# Mutating a minibinder against a Complex 1 LYR domain protein

The site on this target, a Complex 1 LYR protein domain-containing protein from Rhabditina, posed a problem of mixed chemistry. Aromatic and aliphatic side chains lay beside arginines and amides on its helices, so a binder had to cover greasy surface without stranding polar groups. All complexes here were modeled, and all binding outcomes were predicted from those models rather than measured.

Target sequence: MSSAISRANWVTLYKNLQREAAKFPQYNYRAFFQRRIRDYFVKNRSVADPKQLEALYKEGQRNLEVIRRQATINSLYPHQKTAVEATLQH

Starting binder, 76 residues: GGFSSNSFLILLENFPELQKLIKEAAKNKSIKKMVKFFKKLLKKTGEPEFVFDVIESLLPEVFSKEDVEKIKKEVQ

Here is the predicted structure of the unmutated complex.
Amino acid sequence: MSSAISRANWVTLYKNLQREAAKFPQYNYRAFFQRRIRDYFVKNRSVADPKQLEALYKEGQRNLEVIRRQATINSLYPHQKTAVEATLQH
Amino acid sequence: GGFSSNSFLILLENFPELQKLIKEAAKNKSIKKMVKFFKKLLKKTGEPEFVFDVIESLLPEVFSKEDVEKIKKEVQ
Repeated sequence: MSSAISRANWVTLYKNLQREAAKFPQYNYRAFFQRRIRDYFVKNRSVADPKQLEALYKEGQRNLEVIRRQATINSLYPHQKTAVEATLQH
Repeated sequence: GGFSSNSFLILLENFPELQKLIKEAAKNKSIKKMVKFFKKLLKKTGEPEFVFDVIESLLPEVFSKEDVEKIKKEVQ
């Protein structure tokens, strides 16, 4: 019996997580979150147990909700650019 | 702690507190509250590599390299 969670569902979750992480205006935050999201999916790519897969998917959906809130809050009240970011953009 | 969970989720659940501390550090800062936060994060996650990755990735926004290294030393 196959999992209810399709490959397309996983791809969509990954893309949504990355899209929300990209909303952080600070380069350091974007780089950190996007890297850790990738590492999370790589770490779990070999999980085959349907019960574990369902738990991981629900956890990923919860992470998406939380990061979306934090990225939105952060983009409304951004910090000034770091000296490095300002230099690179000049 | 007793229950292990995804370190990523634990960080996200505590991220508002971390952002508050980063904003405070931008204005006037002791590293003391930051060390306390990361000791708590280390206890909750049990993953020093993850915690040091957070410190090294996010704190340079507001802390000098010297202060970042001091925070790392005091956390563990």

At the start, binder helix 1 laid Phe8, Leu11, Leu12 and Phe15 across a target surface that included Tyr29, Phe32, Phe33, Val66 and Ile67. Helix 3 surrounded the target's Phe32 and formed salt bridges with its Arg35 and Arg36. Each mutant was compared with the parent, meaning the best design up to that point. Mutated positions always refer to the binder.

## Leucine 12 to glycine, phenylalanine 15 to histidine

This mutant was predicted to impair binding severely and could not be placed reliably on the target. In helix 1, Leu12 had covered target Phe33, Val66 and Ile67, and Phe15 had met Tyr29 and Phe33. Removing one side chain and making the other polar probably cost hydrophobic burial, and glycine may also have loosened the helix.

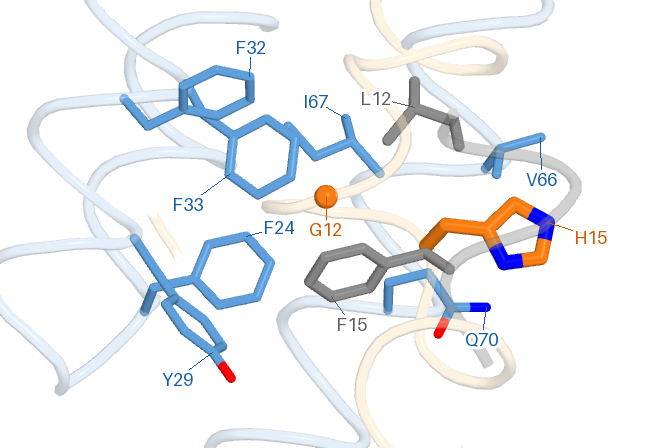
Phenylalanine 15 to histidine and leucine 12 to glycine, overlaid on the parent's pose near target Tyr29, Phe33 and Val66, with old side chains gray, new ones orange and target residues blue. Throughout, dashed lines are the polar contacts of just the one model drawn; some don't hold up in repeat predictions, and the text doesn't count them.

## Asparagine 6 to aspartate, valine 54 to phenylalanine

The pair was inferior by the score, with no dependable pose. Loop residue Asn6 had made no lasting target contact, whereas Val54 in helix 3 had rested on target Phe32. A phenyl ring may have crowded that spot.

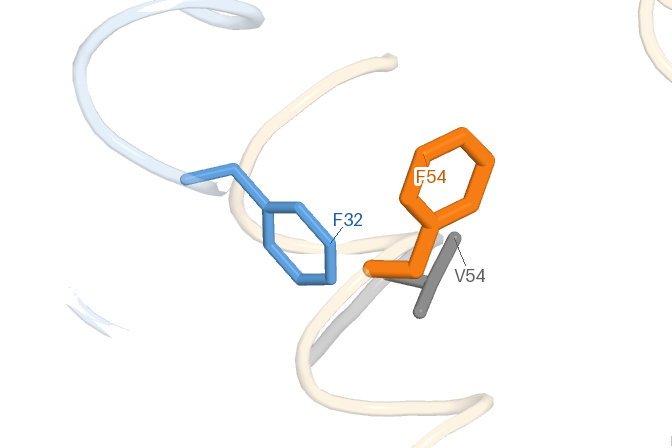
Valine 54 to phenylalanine beside target Phe32.

## Aspartate 53 to glutamate, serine 57 to histidine, glutamate 61 to tryptophan

These helix 3 mutations were expected to reduce affinity sharply, and the binder's placement became uncertain. Asp53 had paired with target Arg35 and Arg36, Ser57 had hydrogen-bonded to Arg35, and Glu61 had only grazed Asn28 and Tyr29. All the replacements were larger and plausibly disrupted a fit built on short side chains.

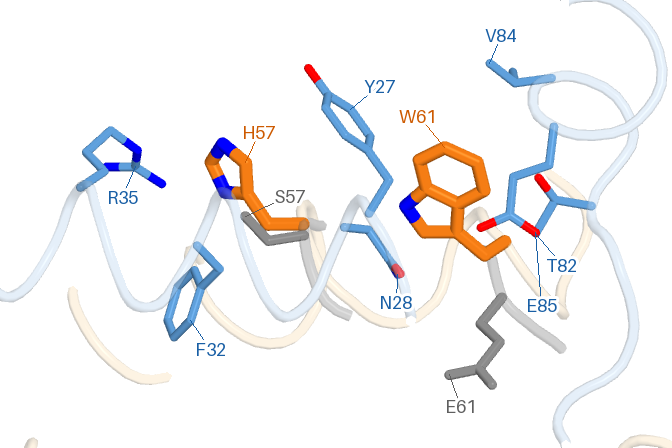
Glutamate 61 to tryptophan and serine 57 to histidine near target Asn28, Phe32 and Arg35.

## Phenylalanine 8 to tyrosine, leucine 58 to alanine

Binding was predicted to diminish greatly, and no convincing pose emerged. Phe8 had lain against target Phe33, Arg36 and Asn63, and Leu58 against Tyr29 and Phe32. The added hydroxyl may have been hard to bury, while alanine offered those rings little surface.

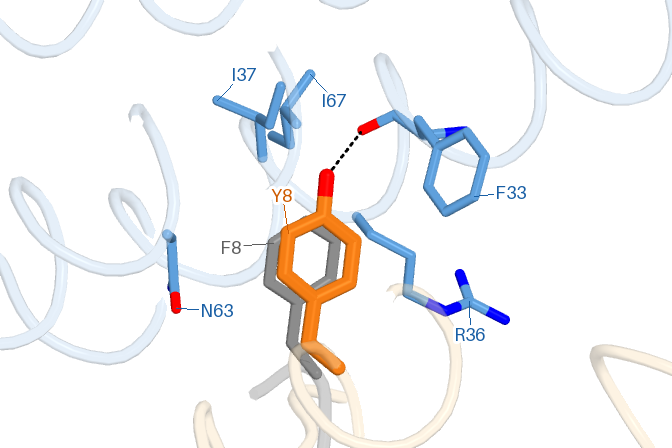
Phenylalanine 8 to tyrosine among target Phe33, Arg36 and Asn63.

## Glutamate 49 to aspartate, aspartate 53 to isoleucine, valine 54 to isoleucine

This mutant was far inferior by the score and lacked a settled pose. Glu49 and Asp53 had both paired with target Arg36, and Asp53 with Arg35 too. Shortening one acid and removing the other probably undercut that pairing, though extra bulk at position 54, beside target Phe32, could also have mattered.

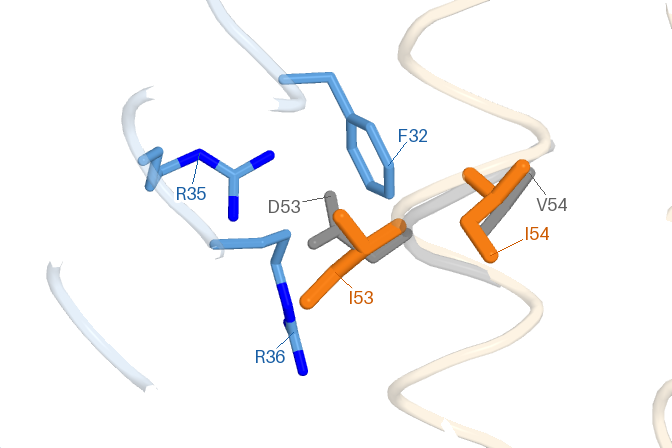
Aspartate 53 and valine 54 to isoleucine, overlaid on the parent's pose by target Phe32, Arg35 and Arg36.

## Leucine 12 to lysine, lysine 23 to glutamate

A large reduction in affinity was expected, and the complex was poorly defined. Lys23 had no regular partner on the target. Lysine at position 12, however, would have brought positive charge to a hydrophobic patch near target Arg69, a likely mismatch.

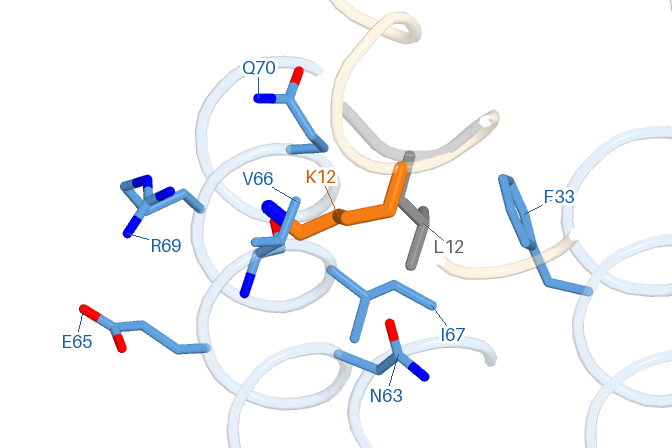
Leucine 12 to lysine, overlaid on the parent's pose near target Phe33, Val66, Ile67 and Arg69.

## Glutamine 19 to phenylalanine, glutamate 61 to phenylalanine

The two rings were predicted to impair binding and gave no trustworthy pose. Gln19 had only brushed target Tyr29 and Asn74, and Glu61 had been similarly peripheral. Such faint contacts did not explain the decline.

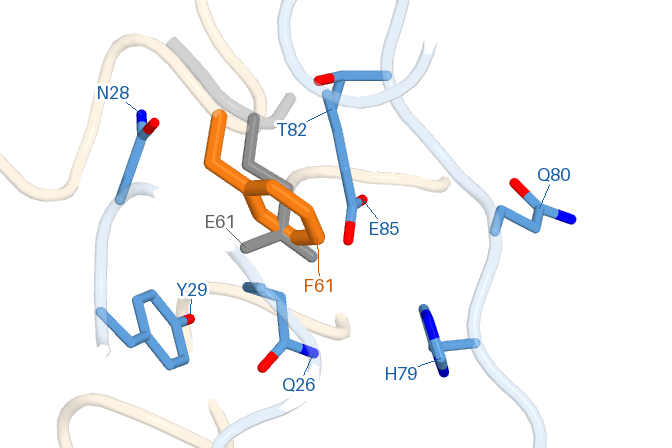
Glutamate 61 to phenylalanine near target Asn28, Tyr29 and His79.

## Lysine 23 to glutamine, valine 54 to phenylalanine

This mutant was inferior by the score, again without a reliable pose. Lys23 had been outside the steady interface. Both mutants carrying Phe54 had now declined, which suggested limited room beside target Phe32, although neither tested that mutation alone.

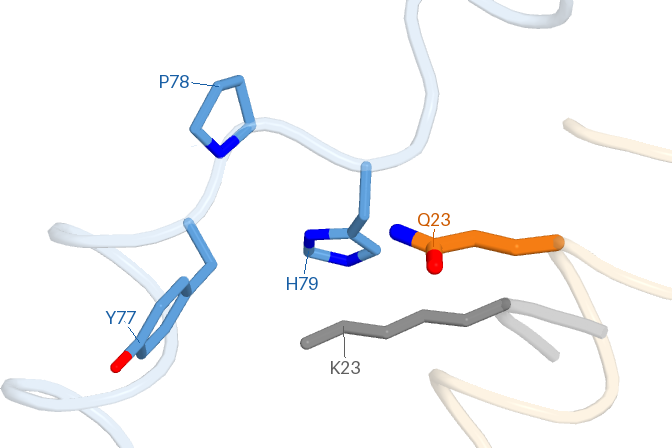
Lysine 23 to glutamine near target Tyr77, Pro78 and His79.

## Phenylalanine 8 to leucine, leucine 12 to glutamate

Together these were predicted to improve binding, and the mutant became the parent. The binder shifted, with Leu8 keeping target Phe33 and Asn63, leaving Arg36 and reaching Val66 and Ile67. Glu12 gave up Phe33 and Ile67 for a salt bridge to Arg69 and a hydrogen bond to Gln70. Leu8 thus appeared to take over the greasy patch while the acid found partners at its rim.

Elsewhere, binder Phe3 gained target Ile37 and Asn63, and the Gly2 backbone bonded to Arg36. Binder Leu11 lost target Phe32.

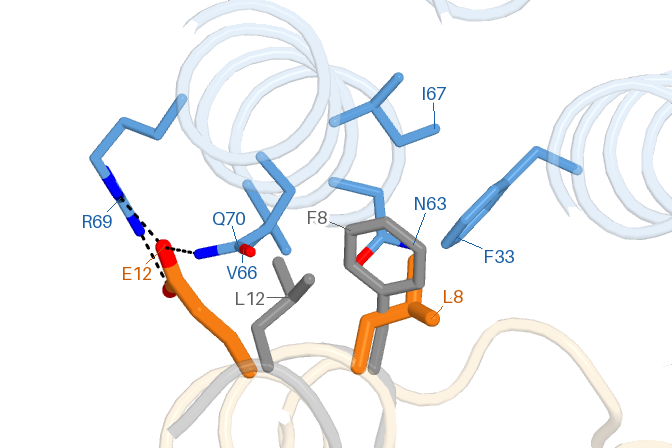
Leucine 12 to glutamate and phenylalanine 8 to leucine near target Phe33, Val66, Arg69 and Gln70, with the old binder overlaid on the new pose.

## Serine 5 to lysine, lysine 23 to histidine, leucine 58 to tryptophan

Against the new parent, this mutant was expected to reduce affinity greatly, and its pose was unresolved. The backbone of loop residue Ser5 had bonded to target Glu59, Leu58 had sat on Asn28 and Tyr29, and Lys23 had no steady contact. The bulky indole may have fitted poorly in this background.

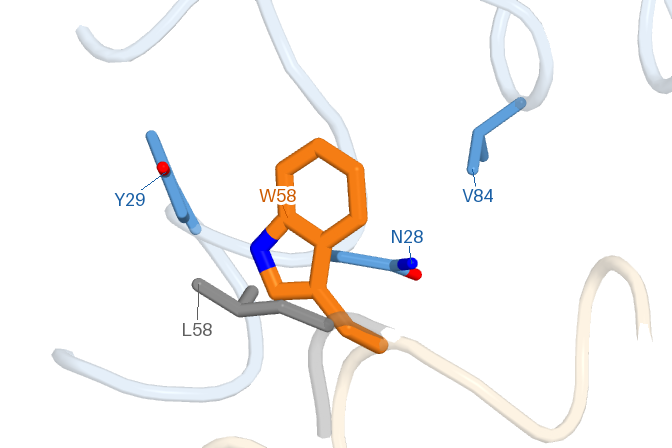
Leucine 58 to tryptophan beside target Asn28 and Tyr29.

## Lysine 20 to glutamate, leucine 58 to tryptophan

This pair was also far inferior by the score and could not be positioned with confidence. Lys20 in helix 1 had not engaged the target consistently. Suspicion therefore fell on Trp58 beside target Asn28 and Tyr29, though the charge reversal could not be excluded.

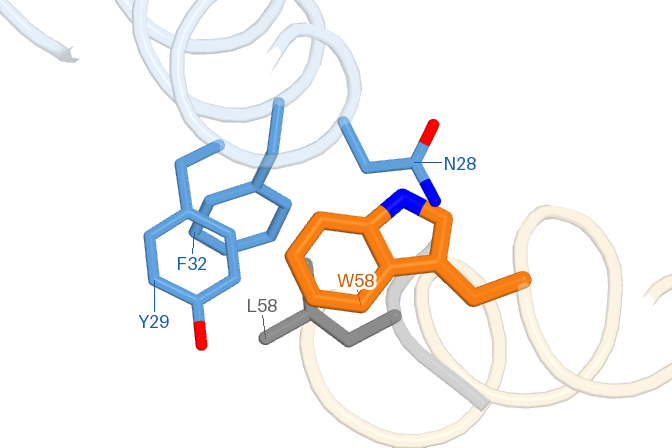
Leucine 58 to tryptophan, overlaid on the parent's pose near target Asn28, Tyr29 and Phe32.

## Serine 5 to lysine, glutamate 12 to leucine, leucine 58 to tryptophan

Predicted binding was essentially unchanged, so the parent was retained. In a shifted pose, Leu12 regained target Phe33 and Ile67 in place of the Arg69 salt bridge. Trp58 bonded to the target's Asn28 backbone and extended to Phe32 and Phe33, while Lys5 lost the link to Glu59. Tryptophan could evidently be accommodated, perhaps because Leu12 helped reseat the binder.

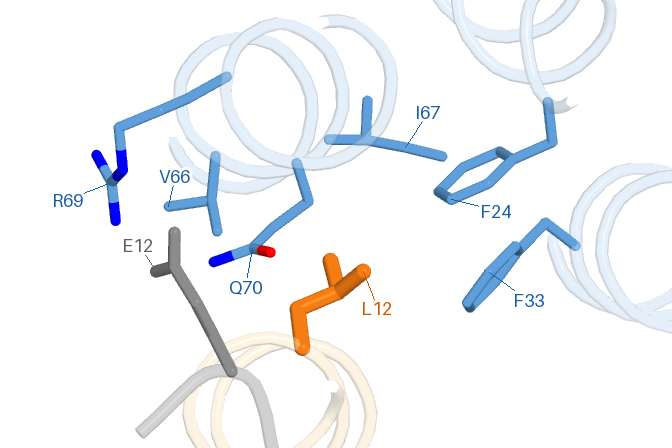
Glutamate 12 to leucine among target Phe33, Val66, Ile67 and Gln70.

## Leucine 9 to serine, glutamate 12 to leucine, lysine 23 to histidine

This combination was predicted to boost binding greatly and became the parent, with Leu8 carried forward. Leu9 had only skimmed target Val66 and Arg69, but Ser9 hydrogen-bonded to Glu59 and Asn63. Leu12 traded the acid's polar contacts for packing on Phe33, Asn63, Val66 and Ile67, while His23 merely grazed His79.

As the pose shifted, binder Leu8 took over target Arg36 and Ile37 from Phe3, and Asn6 reached Tyr40. A small polar anchor next to restored hydrophobic packing was a plausible explanation, but no mutation was isolated.

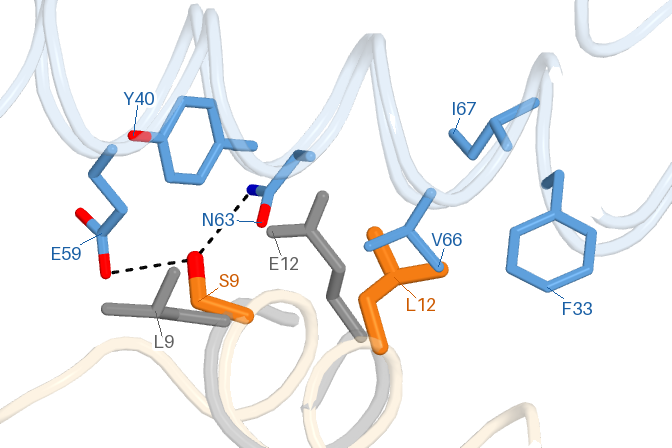
Glutamate 12 to leucine and leucine 9 to serine near target Phe33, Glu59, Asn63 and Val66, with the old binder overlaid on the new pose.

## Asparagine 6 to glycine, serine 9 to leucine

The mutant was far inferior by the score. Gly6 left target Tyr40, and Leu9 lay on Asn63 and Val66 without a hydroxyl to offer. Their backbones bonded to Glu59 and Asn63, respectively, but the binder moved and its Leu8 lost target Arg36 and Ile37. The result was consistent with Asn6 and Ser9 helping to position helix 1.

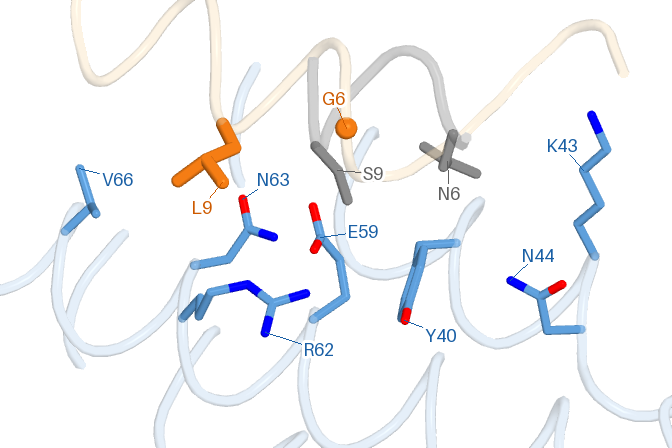
Serine 9 to leucine and asparagine 6 to glycine near target Tyr40, Glu59 and Asn63.

## Asparagine 6 to tyrosine, leucine 12 to histidine

These mutations were predicted to impair binding heavily and left no credible pose. Tyrosine may have crowded target Tyr40, where Asn6 had rested. Histidine's flat, polar ring probably suited Phe33, Val66 and Ile67 less well than leucine had.

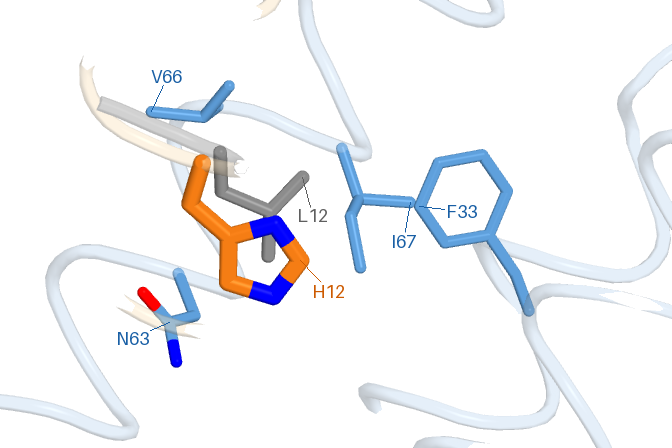
Leucine 12 to histidine, overlaid on the parent's pose by target Phe33, Val66 and Ile67.

## Leucine 8 to methionine, leucine 11 to tryptophan, leucine 12 to methionine

Affinity was expected to fall steeply, although all the replacements were hydrophobic. Met8 exchanged target Phe33 and Ile37 for Tyr40, Met12 lost Val66, and Trp11 stayed on Phe32 and Phe33. Despite new peripheral contacts, hydrogen bonds from binder Ser9 to target Asn63 and from Gln19 to Tyr29 disappeared. Side-chain shape seemed to matter as well as greasiness.

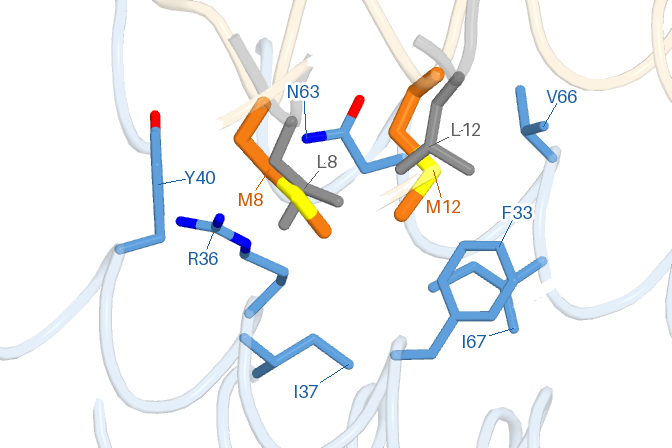
Leucine 12 and leucine 8 to methionine near target Phe33, Tyr40 and Val66.

## Glutamine 19 to phenylalanine, leucine 58 to valine

This mutant was predicted to diminish binding substantially. Gln19, which in this parent hydrogen-bonded to target Tyr29, gave way to a ring lying on Ile73 and Asn74. The shorter Val58 kept Tyr29 but no longer reached Phe32. Both mutations probably loosened the hold on the target's aromatic cluster.

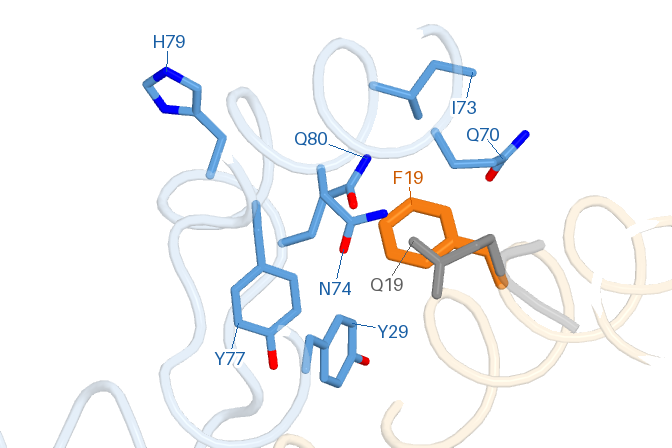
Glutamine 19 to phenylalanine near target Tyr29, Ile73 and Asn74.

## Leucine 8 to isoleucine, leucine 12 to lysine

The pair was far inferior by the score, and the binder adopted a different pose. Both positions abandoned the patch around target Phe33, with Ile8 resting on Leu76 and Lys12 scarcely reaching it. Lysine again seemed ill suited to the patch, though isoleucine's branching near the backbone may have contributed.

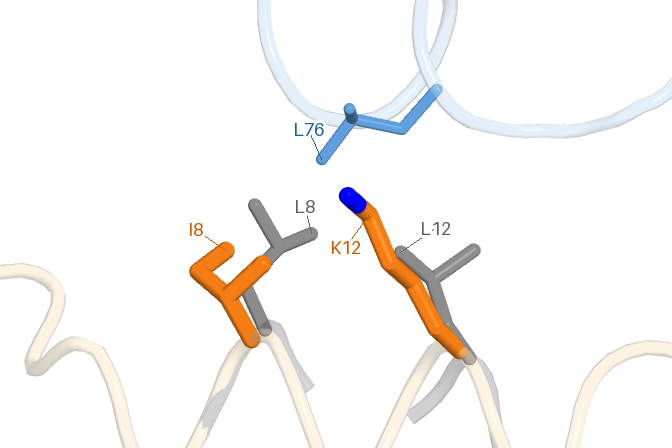
Leucine 8 to isoleucine and leucine 12 to lysine by target Leu76, with the old binder overlaid on the new pose.

## Phenylalanine 8 to leucine, leucine 9 to serine and lysine 23 to histidine in one design

The best design overall carried these three mutations, with position 12 back at leucine. It was far superior to the start by the score, and its interface was modeled with confidence.

Final binder: GGFSSNSLSILLENFPELQKLIHEAAKNKSIKKMVKFFKKLLKKTGEPEFVFDVIESLLPEVFSKEDVEKIKKEVQ

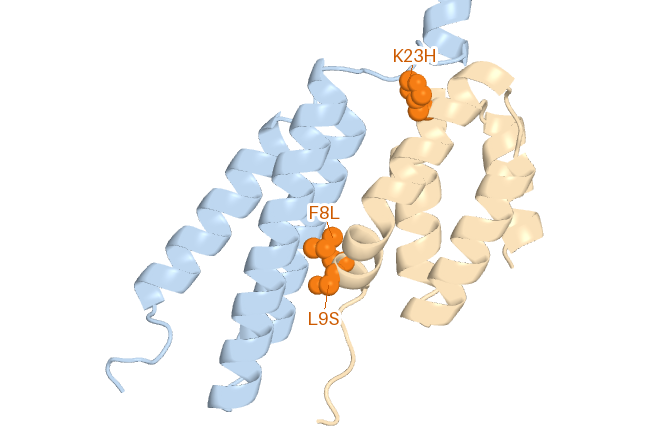
The final complex, with the target pale blue, the binder pale orange and side chains that differ from the start as orange spheres.

## What the target wanted from a binder

The predictions favored leucines at binder positions 8, 11 and 12 and phenylalanine at 15, together covering target Phe33 and its hydrophobic neighbors. Beside them they favored polar side chains: Ser9 for target Glu59 and Asn63, Gln19 for Tyr29, and Asn6 against Tyr40. On helix 3, the preferred arrangement put Phe50, Val54, Ser57 and Leu58 around target Phe32, with Asp53 meeting Arg35 and Arg36.

The predictions disfavored mutants with glycine, lysine, histidine or methionine at position 12, larger residues at 54, smaller ones at 58, or phenylalanine at 19. Glu12 was accommodated alongside Leu8, pairing with target Arg69, and Trp58 only in a mutant that also restored Leu12. Because every mutant combined several mutations, these preferences remained inferences about individual positions.